Mutating a minibinder against a barstar domain-containing protein

The target was a barstar (barnase inhibitor) domain-containing protein from Carnobacteriaceae.

Target sequence, possibly a single domain: MKNKIYYVTSKQWEFVYNNMNKDNLMYFEIDGKEIQTVHAFIDAMIETFRLPDEHRYRFTEPERINGTNWPAFRDRMTDLLWFDDWTAPICFVIKNFSQFIVETKSDREHANDSEYIRDKEYIMWNFEEVILPFWEEEIEQIVVGGEKRVFNVYCVD

Starting binder sequence: SFDDFSPEAAAILEKAQAGLKEGNPVEFIEYLFELFDEVGPDDDDDFDDIARELREALARRRR

All structures and binding effects described here were computed, and none was tested by experiment.

In trial 1, introducing phenylalanine 36 to leucine and phenylalanine 47 to arginine into the binder sharply lowered its predicted affinity. Phe36, in helix 2, had rested against target Gln12, Phe15 and Val16, and Phe47, in helix 3, against target Lys11 and Gln12. The variant could not be placed reliably. Losing two aromatic rings and bringing a positive charge near a lysine were both plausible causes. The starting design remained the template, the best design so far and the basis for further mutations.

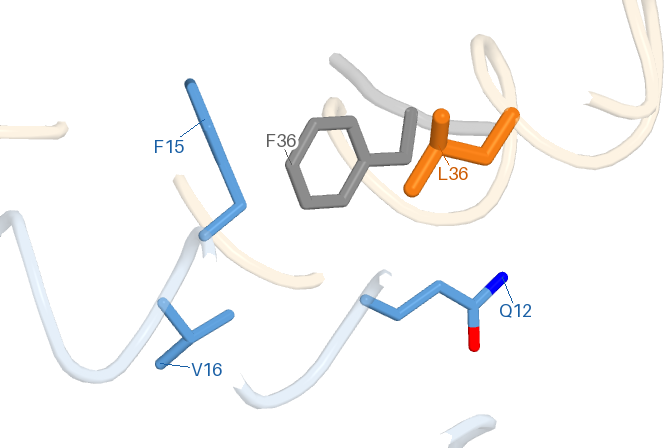
Phenylalanine 36 to leucine near target Gln12, Phe15 and Val16, with the old side chain gray, the new one orange and target residues blue. These views use one predicted model apiece and draw its polar contacts as dashes; some don't hold up in repeat predictions, and the text doesn't count them.

When the binder took on phenylalanine 28 to threonine and leucine 54 to asparagine in trial 2, the result was a large loss of modeled binding. Phe28, in helix 2, had touched target Asn19 and Met20, while Leu54, in helix 3, had met target Phe15. No dependable binding mode emerged, perhaps because smaller polar side chains covered these largely hydrophobic surfaces poorly. The template was kept.

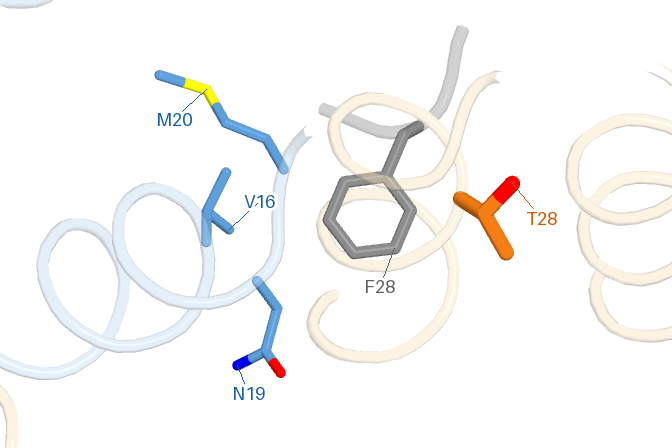
Phenylalanine 28 to threonine, overlaid on the template's pose, with target Val16, Asn19 and Met20.

With phenylalanine 47 to methionine and alanine 51 to valine in trial 3, binding was expected to be severely compromised. The original helix 3 residues had lain against target Lys11 and Gln12, and target Phe15, respectively. The variant's position was uncertain, and it was dropped. Both replacements were hydrophobic, so shape may have mattered: methionine lacks a flat ring, and valine is bulkier than alanine and less suited to helices.

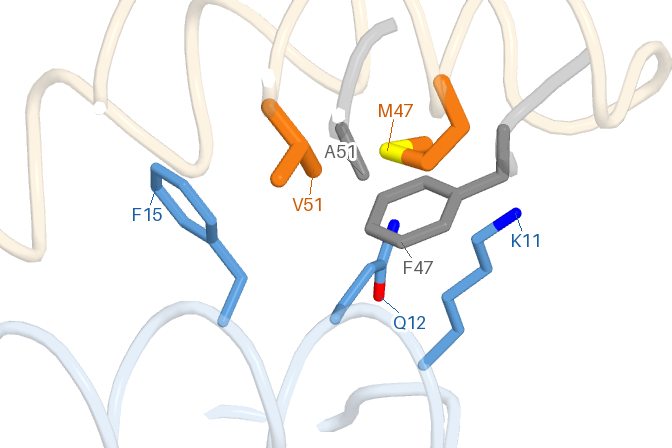
Phenylalanine 47 to methionine and alanine 51 to valine, with target Lys11, Gln12 and Phe15.

Introducing alanine 51 to serine alone in trial 4 greatly lowered predicted affinity and was also set aside. The model no longer settled on a credible complex. Serine adds only a hydroxyl, but burying it against target Phe15 could be costly. Together with the valine variant, this suggested that the position needed a small, nonpolar, helix-favoring residue.

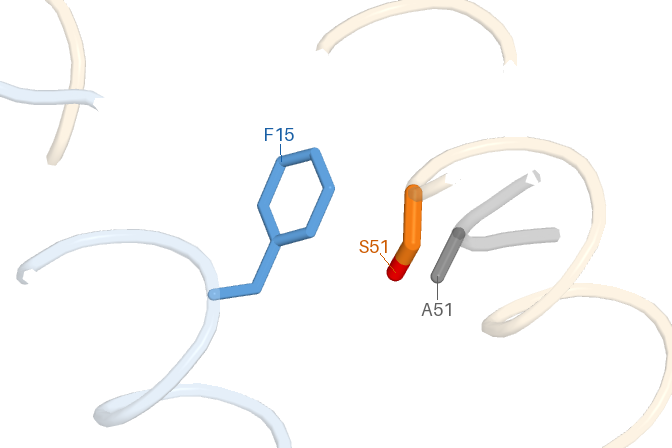
Alanine 51 to serine, superimposed on the template's pose, with target Phe15.

In trial 5, the binder took on phenylalanine 5 to leucine and glutamate 30 to histidine, and modeled binding improved. Loop position 5 had no lasting target contact in either form. In helix 2, Glu30 had only grazed target Met1, Tyr6 and Asn152, whereas His30 leaned on Met1 and hydrogen-bonded to Tyr6. Binder Glu27 also reached Met1, and binder Phe33 reached Tyr6. A ring able to both pack and hydrogen-bond plausibly suited this patch, although neither mutation was tried alone. Both entered the template.

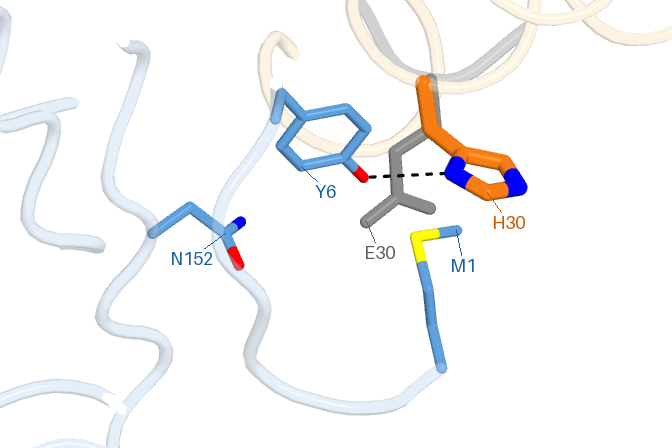
Glutamate 30 to histidine, with target Met1, Tyr6 and Asn152.

After glycine 19 to alanine and proline 41 to alanine were made in trial 6, predicted binding was stronger. Position 19, in helix 1, made no steady target contact before or after, though alanine generally stabilizes helices relative to glycine. Loop residue Pro41 had also lacked steady contact, but Ala41 formed a backbone hydrogen bond with target Gln12. Removing proline frees a backbone amide and may have let the loop adjust. Binder Phe36 lost its contact with target Phe15. The pair was carried forward, with the credit unassigned.

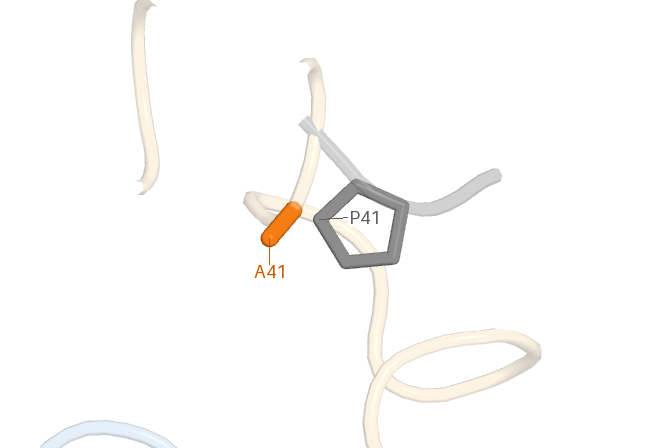
Proline 41 to alanine, with no target residue near enough to be drawn.

Introducing phenylalanine 33 to tryptophan and aspartate 42 to arginine in trial 7 lowered computed affinity steeply. In helix 2, Trp33 met the same target residues as Phe33: Tyr6, Val8, Gln12, Trp13, Val16 and Tyr154. Loop residue Arg42, like the aspartate, only brushed target Thr9 and Gln12, now along with Tyr7. However, binder His30 lost its hydrogen bond to Tyr6, and binder Phe36 left Val16. The larger ring may have displaced its neighbors, or the charge reversal may have hurt. Neither mutation was retained.

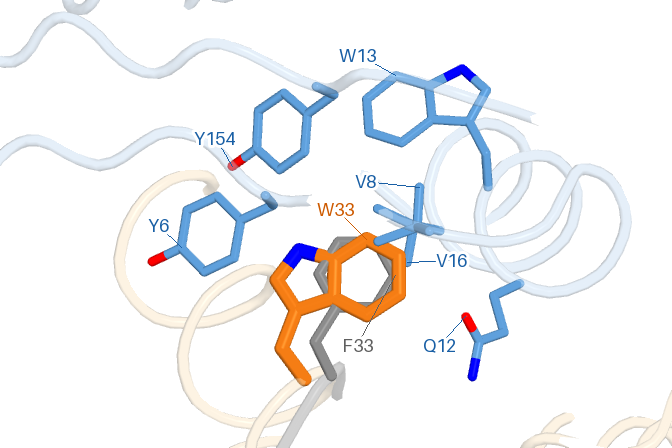
Phenylalanine 33 to tryptophan, with target Tyr6, Val8, Gln12, Trp13, Val16 and Tyr154.

When the binder took on glutamate 27 to aspartate and phenylalanine 33 to aspartate in trial 8, the prediction was a major loss of binding. No trustworthy pose remained, and the template stood. Shortening residue 27, in helix 2, could have removed its contact with target Met1. The likelier problem was a negative charge in the mostly hydrophobic pocket that Phe33 had filled.

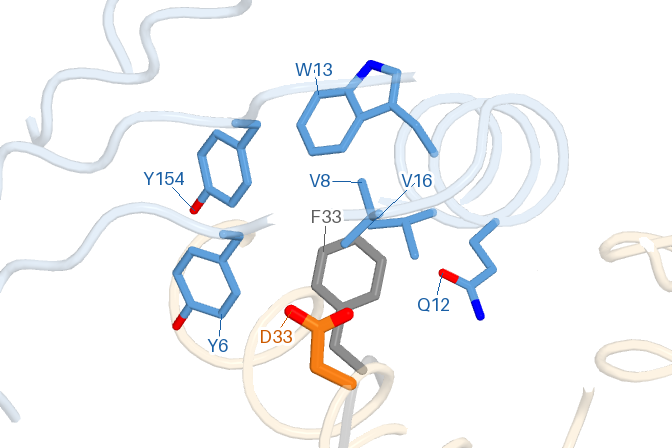
Phenylalanine 33 to aspartate, laid onto the template's pose, with target Tyr6, Val8, Gln12, Trp13, Val16 and Tyr154.

With histidine 30 to arginine and arginine 55 to glutamine in trial 9, expected binding was essentially untouched. Arg30 only skimmed target Tyr6, giving up the histidine's hydrogen bond and its contact with target Met1. In helix 3, Gln55 stayed against target Phe15, as the arginine had, and added a hydrogen bond to target Asn19. The loss and gain may have offset each other. The template did not change.

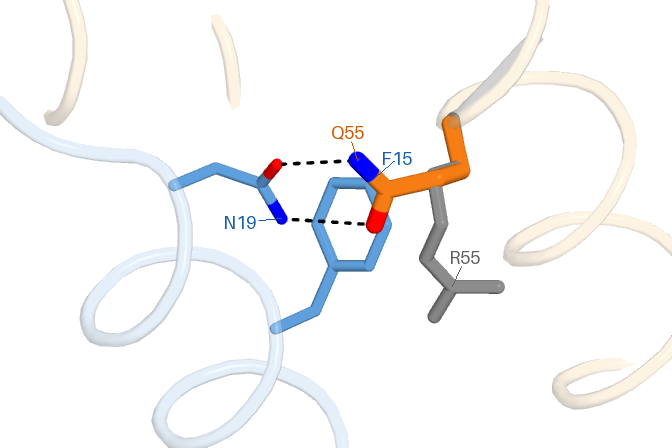
Arginine 55 to glutamine, with target Phe15 and Asn19.

Introducing proline 25 to alanine in trial 10 kept predicted affinity about level. Near the start of helix 2, Pro25 had touched target Asn24 and Leu25. Alanine kept only Leu25, and the backbone hydrogen bond from binder Gly23 to target Asn24 disappeared. These contacts with Asn24 therefore seemed dispensable, but the mutation offered no gain and was not adopted.

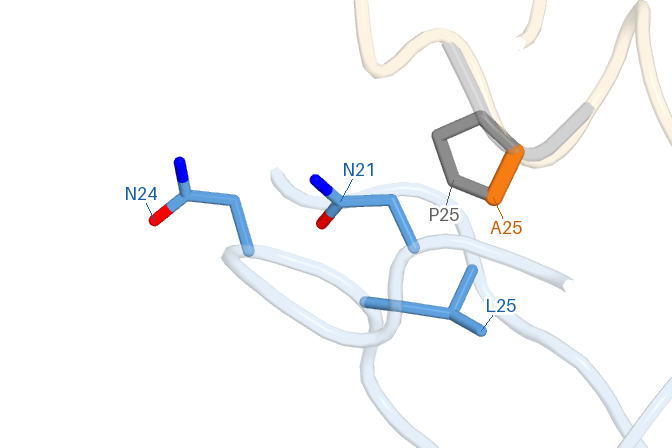
Proline 25 to alanine, with target Asn21, Asn24 and Leu25.

In trial 11, the binder took on valine 26 to tyrosine and aspartate 44 to tyrosine, with a large loss of computed binding. Tyr26, in helix 2, kept the valine's contacts with target Pro89 and Val150 and reached target Met1, which binder Glu27 no longer touched. In the loop, Asp44 had sat against target Lys11, but Tyr44 hardly reached it. Crowding near Met1 or removing a negative charge beside the lysine could have been responsible. Both mutations were discarded.

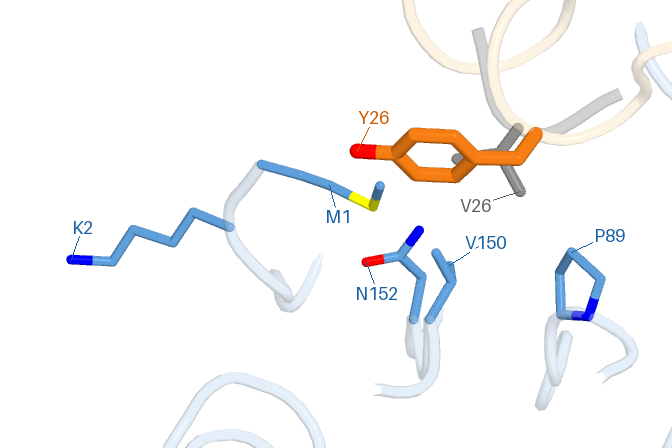
Valine 26 to tyrosine, with target Met1, Lys2, Pro89, Val150 and Asn152.

Once leucine 20 to glutamine and phenylalanine 36 to glutamine were made in trial 12, predicted binding was heavily compromised. Leu20, in helix 1, had made only glancing contact with target Asn19, while Phe36 had covered target Gln12 and Val16. The variant found no convincing placement and was dropped. As in trial 1, losing the ring at position 36 was a possible cause, though glutamine 20 might also have disturbed the binder's fold.

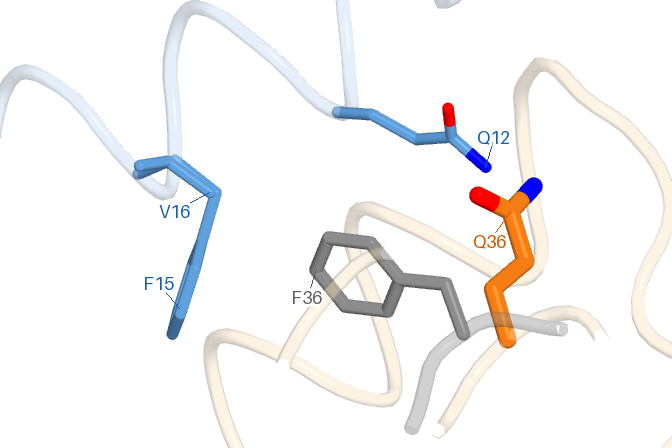
Phenylalanine 36 to glutamine, overlaid on the template's pose, with target Gln12, Phe15 and Val16.

Introducing phenylalanine 33 to leucine and leucine 58 to isoleucine in trial 13 lowered modeled affinity. Leu33 retained target Tyr6, Val8 and Tyr154 but lost Gln12, Trp13 and Val16. Ile58, in helix 3, still touched target Phe15, and binder Phe36 shifted from Val16 to Phe15. Either the emptier pocket or isoleucine's different branching could have contributed. The template was kept.

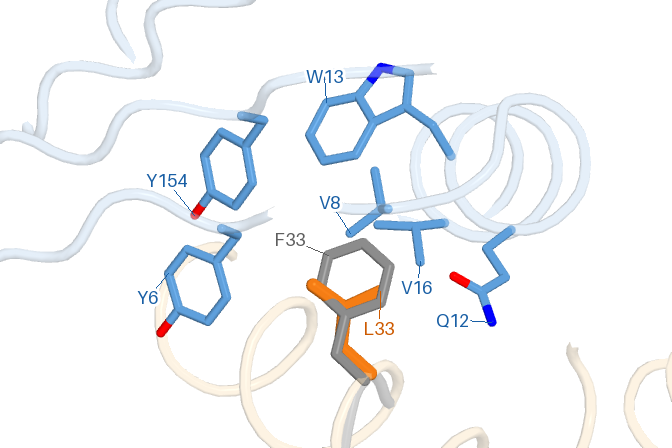
Phenylalanine 33 to leucine, with target Tyr6, Val8, Gln12, Trp13, Val16 and Tyr154.

When the binder took on leucine 32 to threonine in trial 14, the result was an improvement in predicted binding. This helix 2 residue touched target Phe15 and Val16 both before and after, but its neighbors rearranged. Binder Pro25 gained target Met20, binder Phe28 gained Val16, and binder Phe36 traded Val16 for Phe15. Binder Gly23 and Pro25 both let go of target Asn24. The shorter side chain may have let the helix settle more snugly while still offering a methyl group for packing. This variant became the template.

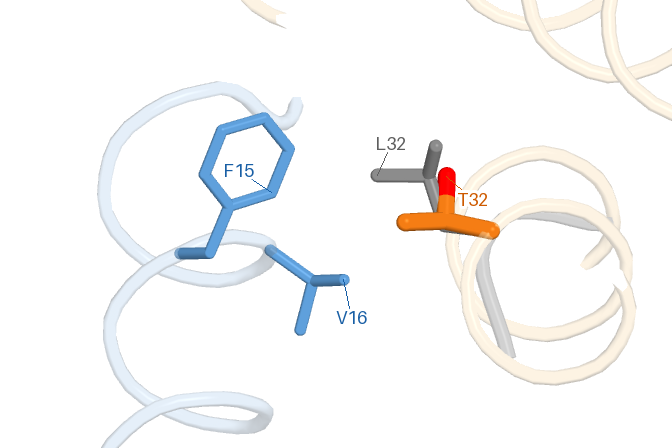
Leucine 32 to threonine, with target Phe15 and Val16.

With glycine 23 to aspartate and phenylalanine 28 to threonine in trial 15, binding was expected to be far weaker. Gly23, in a loop, had just brushed target Asn21. Asp23 made a backbone hydrogen bond to target Asn24, which binder Pro25 also touched again. Thr28, however, held none of the phenylalanine's contacts with target Val16, Asn19 and Met20. Together with trial 2, this pointed to a need for hydrophobic bulk at position 28, although that mutation was never isolated. The pair was rejected.

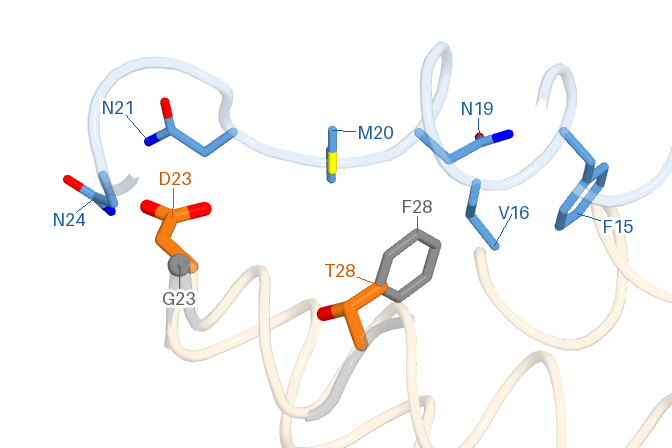
Phenylalanine 28 to threonine and glycine 23 to aspartate, with target Phe15, Val16, Asn19, Met20, Asn21 and Asn24.

Introducing phenylalanine 33 to leucine and arginine 55 to glutamine in trial 16 kept computed affinity roughly unchanged. Of the phenylalanine's target partners, Leu33 held only Tyr6 and Val8. Gln55 exchanged packing against target Phe15 for a hydrogen bond to target Asn19, and binder Gly23 and Pro25 returned to target Asn24. The new contacts may have compensated, but the template stayed.

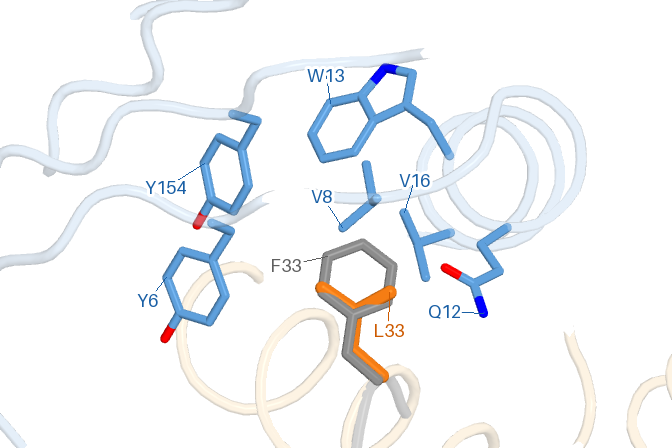
Phenylalanine 33 to leucine, with target Tyr6, Val8, Gln12, Trp13, Val16 and Tyr154.

In trial 17, the binder took on phenylalanine 33 to leucine alone, with no appreciable change in predicted binding. Leu33 again touched only target Tyr6 and Val8, and the contacts with target Asn24 returned, so Gln55 had not been needed to compensate. The contacts did not readily explain why so much packing was expendable. The decline in trial 13 may have reflected Ile58 or the earlier template, which still had Leu32. Phe33 was retained.

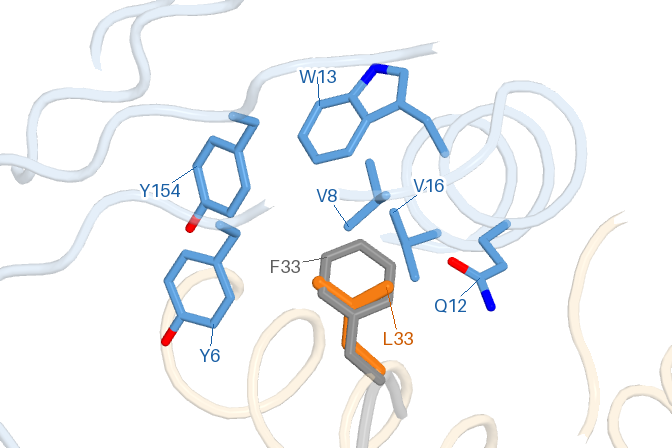
Phenylalanine 33 to leucine, among target Tyr6, Val8, Gln12, Trp13, Val16 and Tyr154.

The best design was the template from trial 14, with a confidently modeled interface and far better predicted binding than the start. It carried Leu5, Ala19, His30, Thr32 and Ala41.

Final binder sequence: SFDDLSPEAAAILEKAQAALKEGNPVEFIHYTFELFDEVGADDDDDFDDIARELREALARRRR

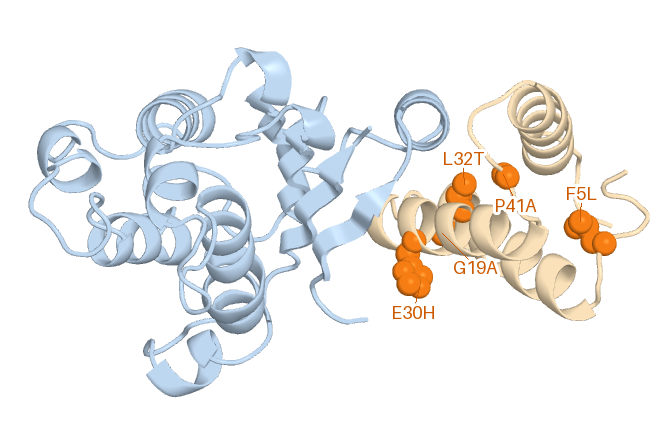
The whole final complex, with the target pale blue, the binder pale orange and side chains that differ from the start as orange spheres.

Overall, the predictions favored a well-fitted, mostly hydrophobic surface on binder helices 2 and 3. Binder Phe28, Ile29 and Phe33 covered the target region around Trp13, Val16, Met20 and Tyr154, while binder Val26 met target Pro89 and Val150. Position 33 accepted phenylalanine or, alongside Thr32, leucine. Target Phe15 was surrounded by binder Thr32, Phe36, Ala51, Leu54, Arg55 and Leu58, and single mutations there favored threonine over leucine at 32 and alanine over serine at 51.

At the edges, the favored designs had binder His30 hydrogen-bonded to target Tyr6 and the binder Ala41 backbone bonded to target Gln12. Binder Phe47 and the acidic Asp43 and Asp48 flanked target Lys11, while binder positions 25 and 55 seemed more forgiving. The predictions argued against serine at binder position 51 and, less certainly because those mutations came in pairs, against removing the rings at 28, 36 or 47, placing aspartate or tryptophan at 33, enlarging 26 or 51, making 54 polar, or replacing the aspartates at 42 and 44.